# Side-chain swaps in a minibinder against an EthD family reductase

Target, an EthD family reductase from Exilibacterium tricleocarpae: MVRITTLYQNTEGAHFDFDYYVDTHLELIRQRMEGAGLVGMEVIKGMSNPDGSPAEHLCIFHIYFTTLEAGLRGIEQHGEEFAADIVNYTNIEPQVQIGAVVHRYTAS

Starting binder, 68 residues: GASAAFRSSRRSRRTRRRYRRLWRRVRRLLRALRRRLRASGGDEFDEETYALAQEALRLIFEVGALAQ

Predicted complex (target, then binder):
Amino acid sequence: MVRITTLYQNTEGAHFDFDYYVDTHLELIRQRMEGAGLVGMEVIKGMSNPDGSPAEHLCIFHIYFTTLEAGLRGIEQHGEEFAADIVNYTNIEPQVQIGAVVHRYTAS
Amino acid sequence: GASAAFRSSRRSRRTRRRYRRLWRRVRRLLRALRRRLRASGGDEFDEETYALAQEALRLIFEVGALAQ
Repeated sequence: MVRITTLYQNTEGAHFDFDYYVDTHLELIRQRMEGAGLVGMEVIKGMSNPDGSPAEHLCIFHIYFTTLEAGLRGIEQHGEEFAADIVNYTNIEPQVQIGAVVHRYTAS
Repeated sequence: GASAAFRSSRRSRRTRRRYRRLWRRVRRLLRALRRRLRASGGDEFDEETYALAQEALRLIFEVGALAQ
């Protein structure tokens, strides 16, 4: 299992449209990737720090694939379409990290 | 004027060429990575494969920035 994480930093002038992201952008990803190795997606809104300061990231997104090959195939086939939609939800260029999931526990 | 229109047109052509070059690099890189991964028997802990996959993802987001 592989996880791709995108981190949208909370810089001056940054905006992020969560409604468009969840209702349109992630739905596009689901429609293209369902049954092609997509395990799941998580959208995390950055909440204020304990001292009241804004979160470092406006949004953190995780997408999970069964294998690295499945993720790479999906990106090759659909990545241009996904990238073209970015302008519709944010002006932030995210930081990206890919990792191998070495352990996962989900409580029932 | 005409000078402004000419510069805008040339900028658009340069941006389109860079966009196409970046996308060709991404596609070639991803195909090569898939072949490498299959040849390695699906080793998902191969650090070189992950480094190249990371570069491909970085380029994809750079392409998205050009579309803005």

The site has a largely hydrophobic strand surface, including target I4, V96 and I98, and a helical flank bearing the acidic E69, E76 and E80. The binder's third helix lies against the strands, while its arginine-rich second helix faces the acids. All structures and binding outcomes here are computed rather than measured.

## Design 1: Y50W+F61K

Binder Y50 rests on target V2, L68 and I98 through A100, and binder F61 on target T6, I86, P94 and V96. The variant gives a loss in predicted affinity and is dropped. The model cannot place it reliably. A charge in a hydrophobic patch or an oversized ring could each be responsible.

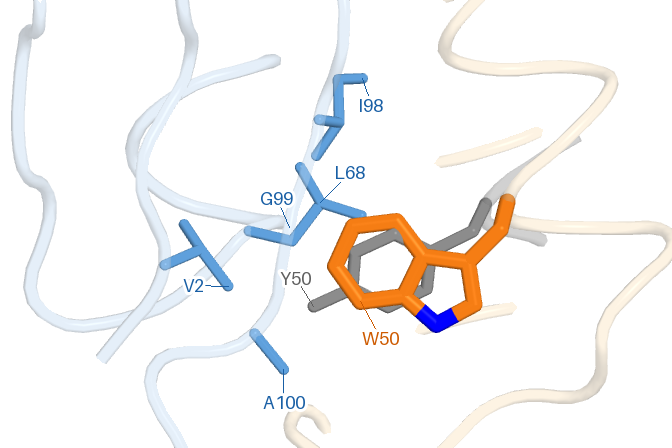
Y50W beside target V2, L68, I98, G99 and A100, with the old side chain gray, the new one orange and target residues blue. These views use one predicted model apiece and draw its polar contacts as dashes; only those that persist from model to model count as bonds in the text.

## Design 2: R31H

Binder R31, in helix 2, forms a salt bridge with target E76. In a word, the predicted effect is neutral, and the swap is not kept. Histidine only grazes E76, suggesting that this bridge is dispensable, perhaps because binder R34 also pairs with that acid.

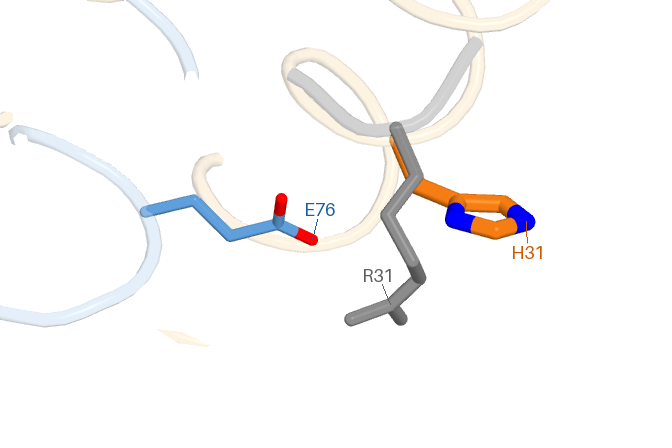
R31H beside target E76.

## Design 3: Y50F

Binder Y50, in helix 3, sits between target L68 and the strand residues V2, I98, G99 and A100. Think of Y50F as neutral for predicted binding; tyrosine stays. Phenylalanine reaches the same residues, so the ring probably matters more than the hydroxyl.

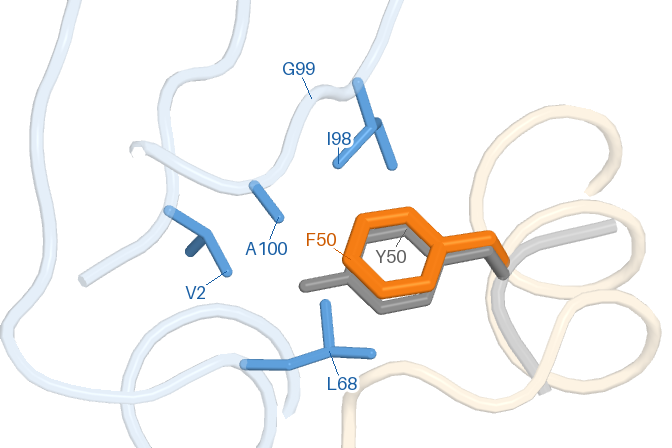
Y50F among target V2, L68, I98, G99 and A100.

## Design 4: L37K

Binder L37, late in helix 2, leans on target L68 and E69. Judged against the best design so far, L37K leaves computed binding about level and is set aside. Lysine finds no lasting partner, which suggests that the leucine's packing contributes little.

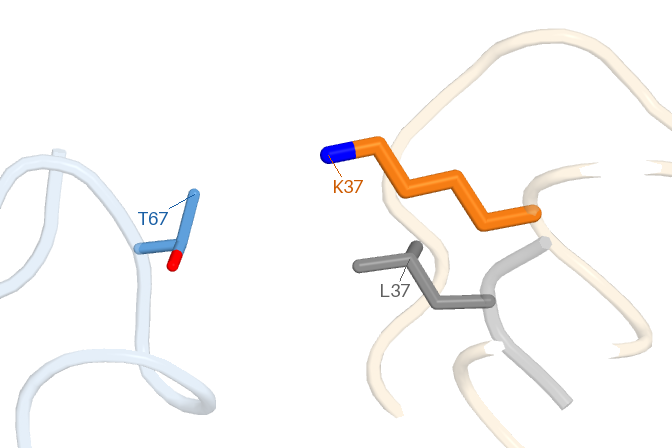
L37K near target T67, with the old binder overlaid on the new pose.

## Design 5: E62I+A65Y

Binder E62 and A65, in helix 3, both just brush target E93. Introduce this pair and there is no real shift in predicted binding, so neither is kept. I62 remains peripheral, while Y65 lies along target N91, I92 and E93 and hydrogen-bonds to the backbone there. Binder Y50 loses target V2 and A100, possibly offsetting that gain.

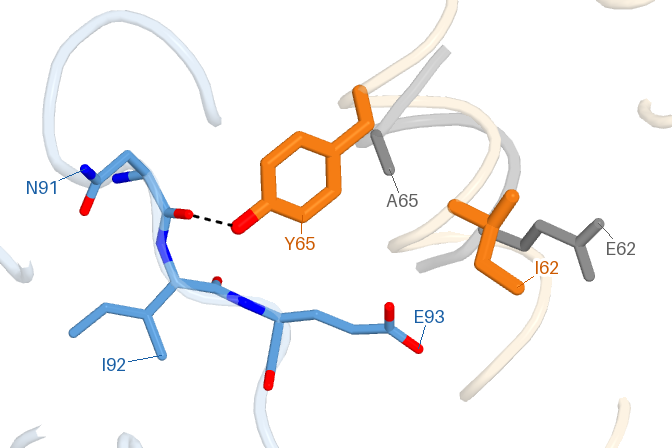
A65Y and E62I beside target N91, I92 and E93.

## Design 6: A2P+I60M

Binder A2, in helix 1, has no stable target contact, and binder I60, in helix 3, skims target I75, G79 and A83. The variant gains predicted affinity and becomes the best design so far. M60 settles against target G79, while P2 stays unengaged. Flexible methionine may fit the surface that glycine leaves open, though neither swap is tested alone.

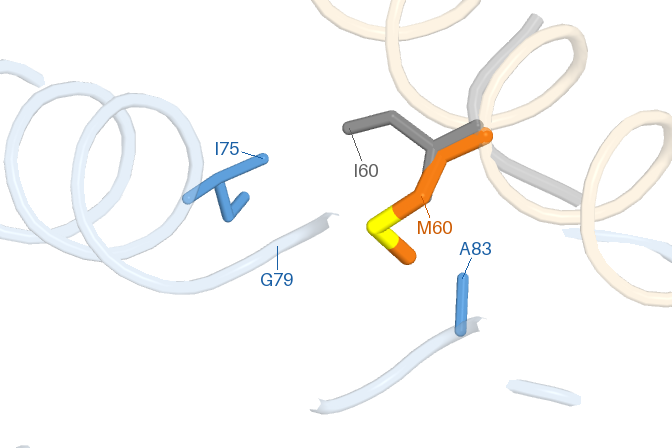
I60M beside target I75, G79 and A83.

## Design 7: R27P+L57M

Binder R27 pairs with target E80, and binder L57 nestles among target I4, I75, V96 and I98. The one-word prediction is worse, and both swaps are discarded. P27 loses the salt bridge, and M57 retains only I75 and V96. Proline may distort helix 2, and methionine may fill the hydrophobic patch less well than branched leucine.

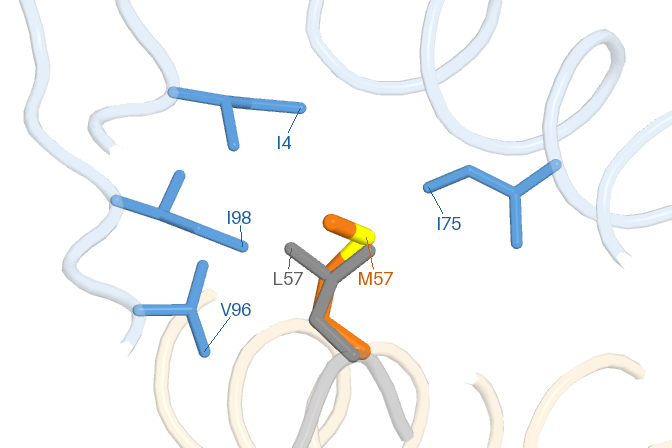
L57M among target I4, I75, V96 and I98.

## Design 8: G42D

Binder G42, in the loop between helices 2 and 3, makes no consistent contact. G42D counts as an upgrade to predicted binding and is carried forward. Aspartate only lightly meets target T67 and L68, while binder Q54 regains a hydrogen bond to the target I98 backbone. A less flexible loop might help, but the direct contacts explain little.

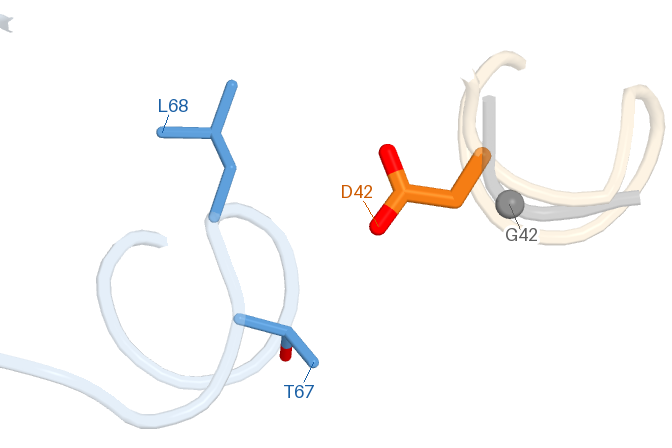
G42D near target T67 and L68.

## Design 9: Q54R

Binder Q54, in helix 3, touches target Q97 and I98 and hydrogen-bonds to the I98 backbone. Against the best design so far, Q54R diminishes modelled binding, so glutamine stays. Arginine bonds to the target V96 backbone instead, and binder Y50 loses target V2 and L68. The longer side chain may unsettle neighboring packing.

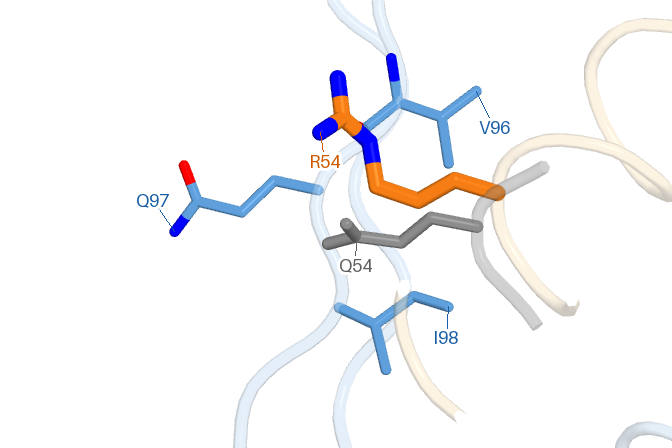
Q54R beside target V96, Q97 and I98.

## Design 10: S3R

Binder S3, in helix 1, has no regular partner on the target at this stage. Put in S3R and predicted binding hardly moves; serine is retained. Arginine finds no partner either, which probably explains the result.

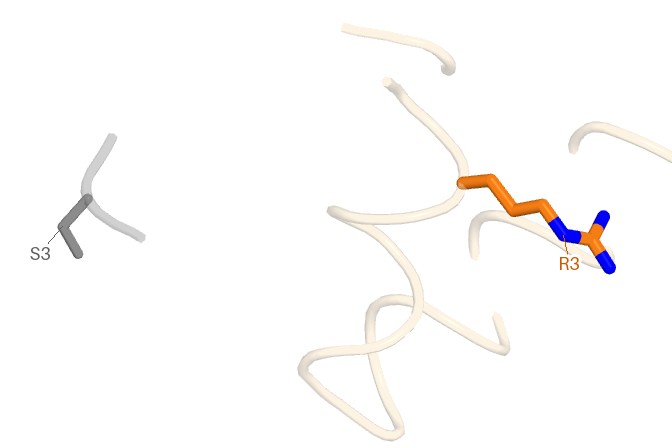
S3R with the old binder overlaid on the new pose and no target residue near enough to draw.

## Design 11: R27D+L57M

Binder R27 now only grazes target E80, while binder L57 still contacts target I4, I75, V96 and I98. This variant loses predicted affinity and is dropped. D27 puts a negative charge near target E76, and M57 again gives up I4 and I98. Repulsion and poorer packing are both plausible causes, since L57M is never isolated.

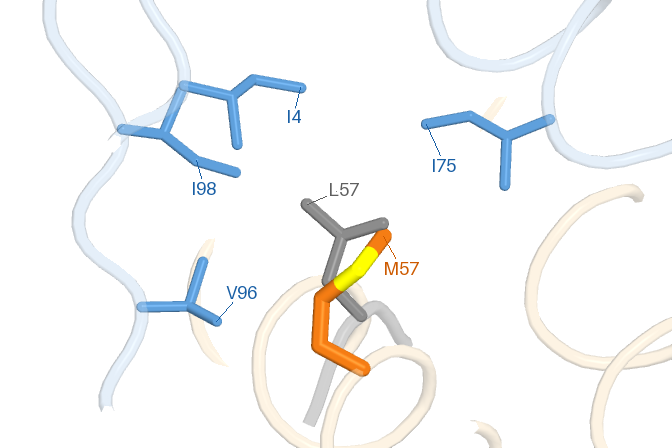
L57M beside target I4, I75, V96 and I98.

## Design 12: A53Q

Binder A53, in helix 3, sits against target L72. In short, the prediction is far worse, and alanine stays. No trustworthy bound arrangement emerges, so new contacts are unknown. The space between helix and target is probably too tight for glutamine's larger, polar side chain.

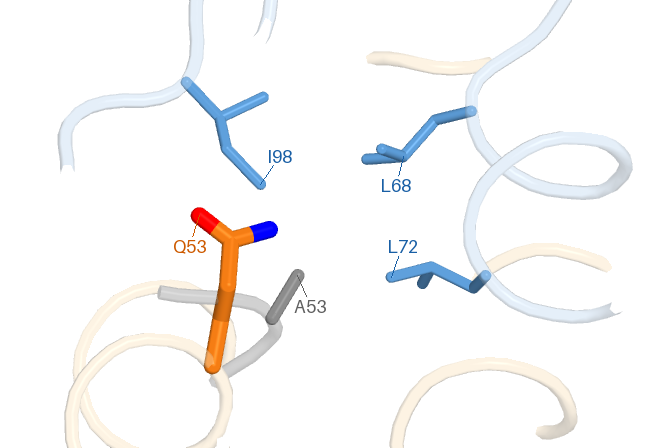
A53Q near target L68, L72 and I98.

## Design 13: W23K+Q54W

Binder W23, in helix 2, covers target G79 and hydrogen-bonds to E80, while binder Q54 bonds to the target I98 backbone. Think of this pair as a large downgrade to predicted binding; neither is kept. K23 forms a salt bridge with E80 but leaves G79, and W54 shifts to target V96. Lost aromatic packing, extra bulk at position 54, or both may be the cause.

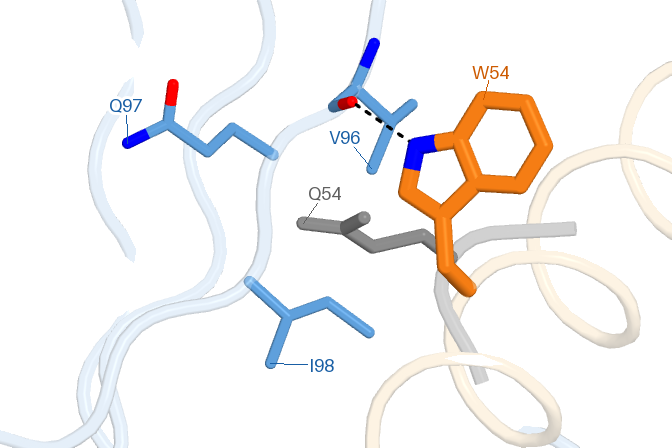
Q54W beside target V96, Q97 and I98.

## Design 14: A4E+A67L

Neither binder A4, in helix 1, nor A67, at the end of helix 3, holds a target contact. Compared with the best design so far, the pair improves computed binding and is adopted. L67 reaches target A84, while E4 remains free. Leucine plausibly extends the hydrophobic interface, although glutamate could help indirectly.

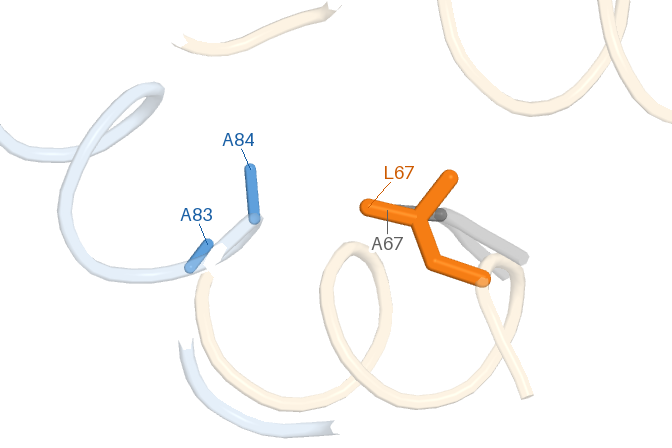
A67L beside target A83 and A84.

## Design 15: F45A+F61I

Binder F45, in the loop before helix 3, lies on target A100 and V102, and binder F61 on target T6, I86, P94 and V96. Make these swaps and predicted binding declines, so both phenylalanines stay. A45 scarcely reaches target L68, and I61 meets only target E93 and P94. The smaller side chains likely leave hydrophobic surface uncovered, despite new contacts from binder D42.

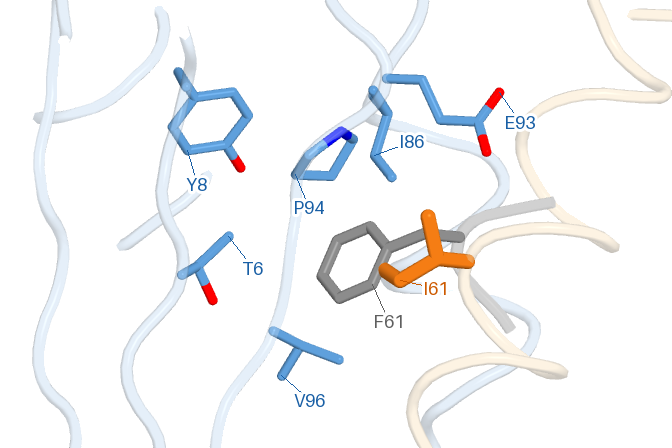
F61I among target T6, Y8, I86, E93, P94 and V96.

## Design 16: L30T+Q68R

Binder L30, in helix 2, touches target L72, I75 and E76. The binder's terminal Q68 meets target V87 and N91 and bonds to the T90 backbone. The variant brings a gain in predicted affinity and is kept. T30 retains only I75, and R68 only V87, so the contacts do not explain the gain.

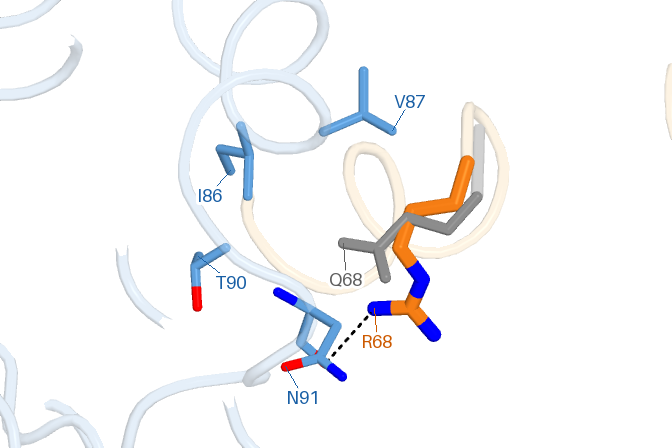
Q68R near target I86, V87, T90 and N91.

## A2P+A4E+L30T+G42D+I60M+A67L+Q68R

Design 16 is the best overall, with a confidently modelled interface and far better predicted binding than the start.

Final sequence: GPSEAFRSSRRSRRTRRRYRRLWRRVRRLTRALRRRLRASGDDEFDEETYALAQEALRLMFEVGALLR

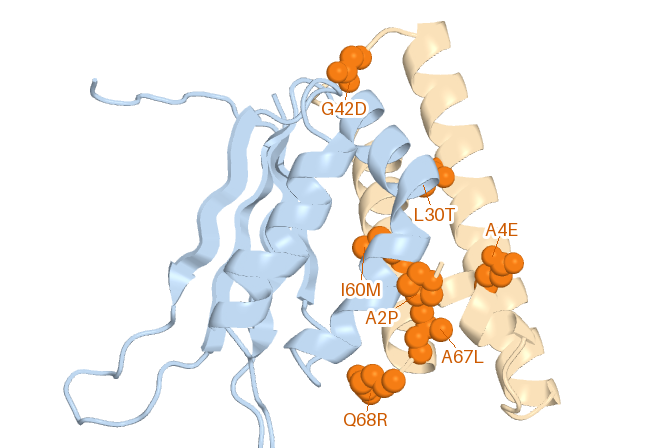
The final complex, with the target pale blue, the binder pale orange and side chains that differ from the start as orange spheres.

## What this target wants

The predictions favor a closely fitted helix 3: an aromatic ring at binder position 50 (tyrosine or phenylalanine), small alanine at 53, and glutamine at 54 to bond with the target I98 backbone. Hydrophobic F45, L57 and F61 on the binder also appear worth keeping, though that evidence comes from paired swaps.

On the acidic flank, the favored model places binder R7, Y19 and W23 against target E80, and binder R31, R34 and R38 against target E76 or E69. The predictions also favor aspartate at binder loop position 42 and, alongside their partner swaps, hydrophobic M60 and L67 over target G79 and A84.

They disfavor glutamine at binder position 53 and arginine at 54. With less certainty, they argue against proline or an acid at 27 and against stripping aromatic rings from the interface. Extra contacts at the rim do not by themselves ensure better predicted binding.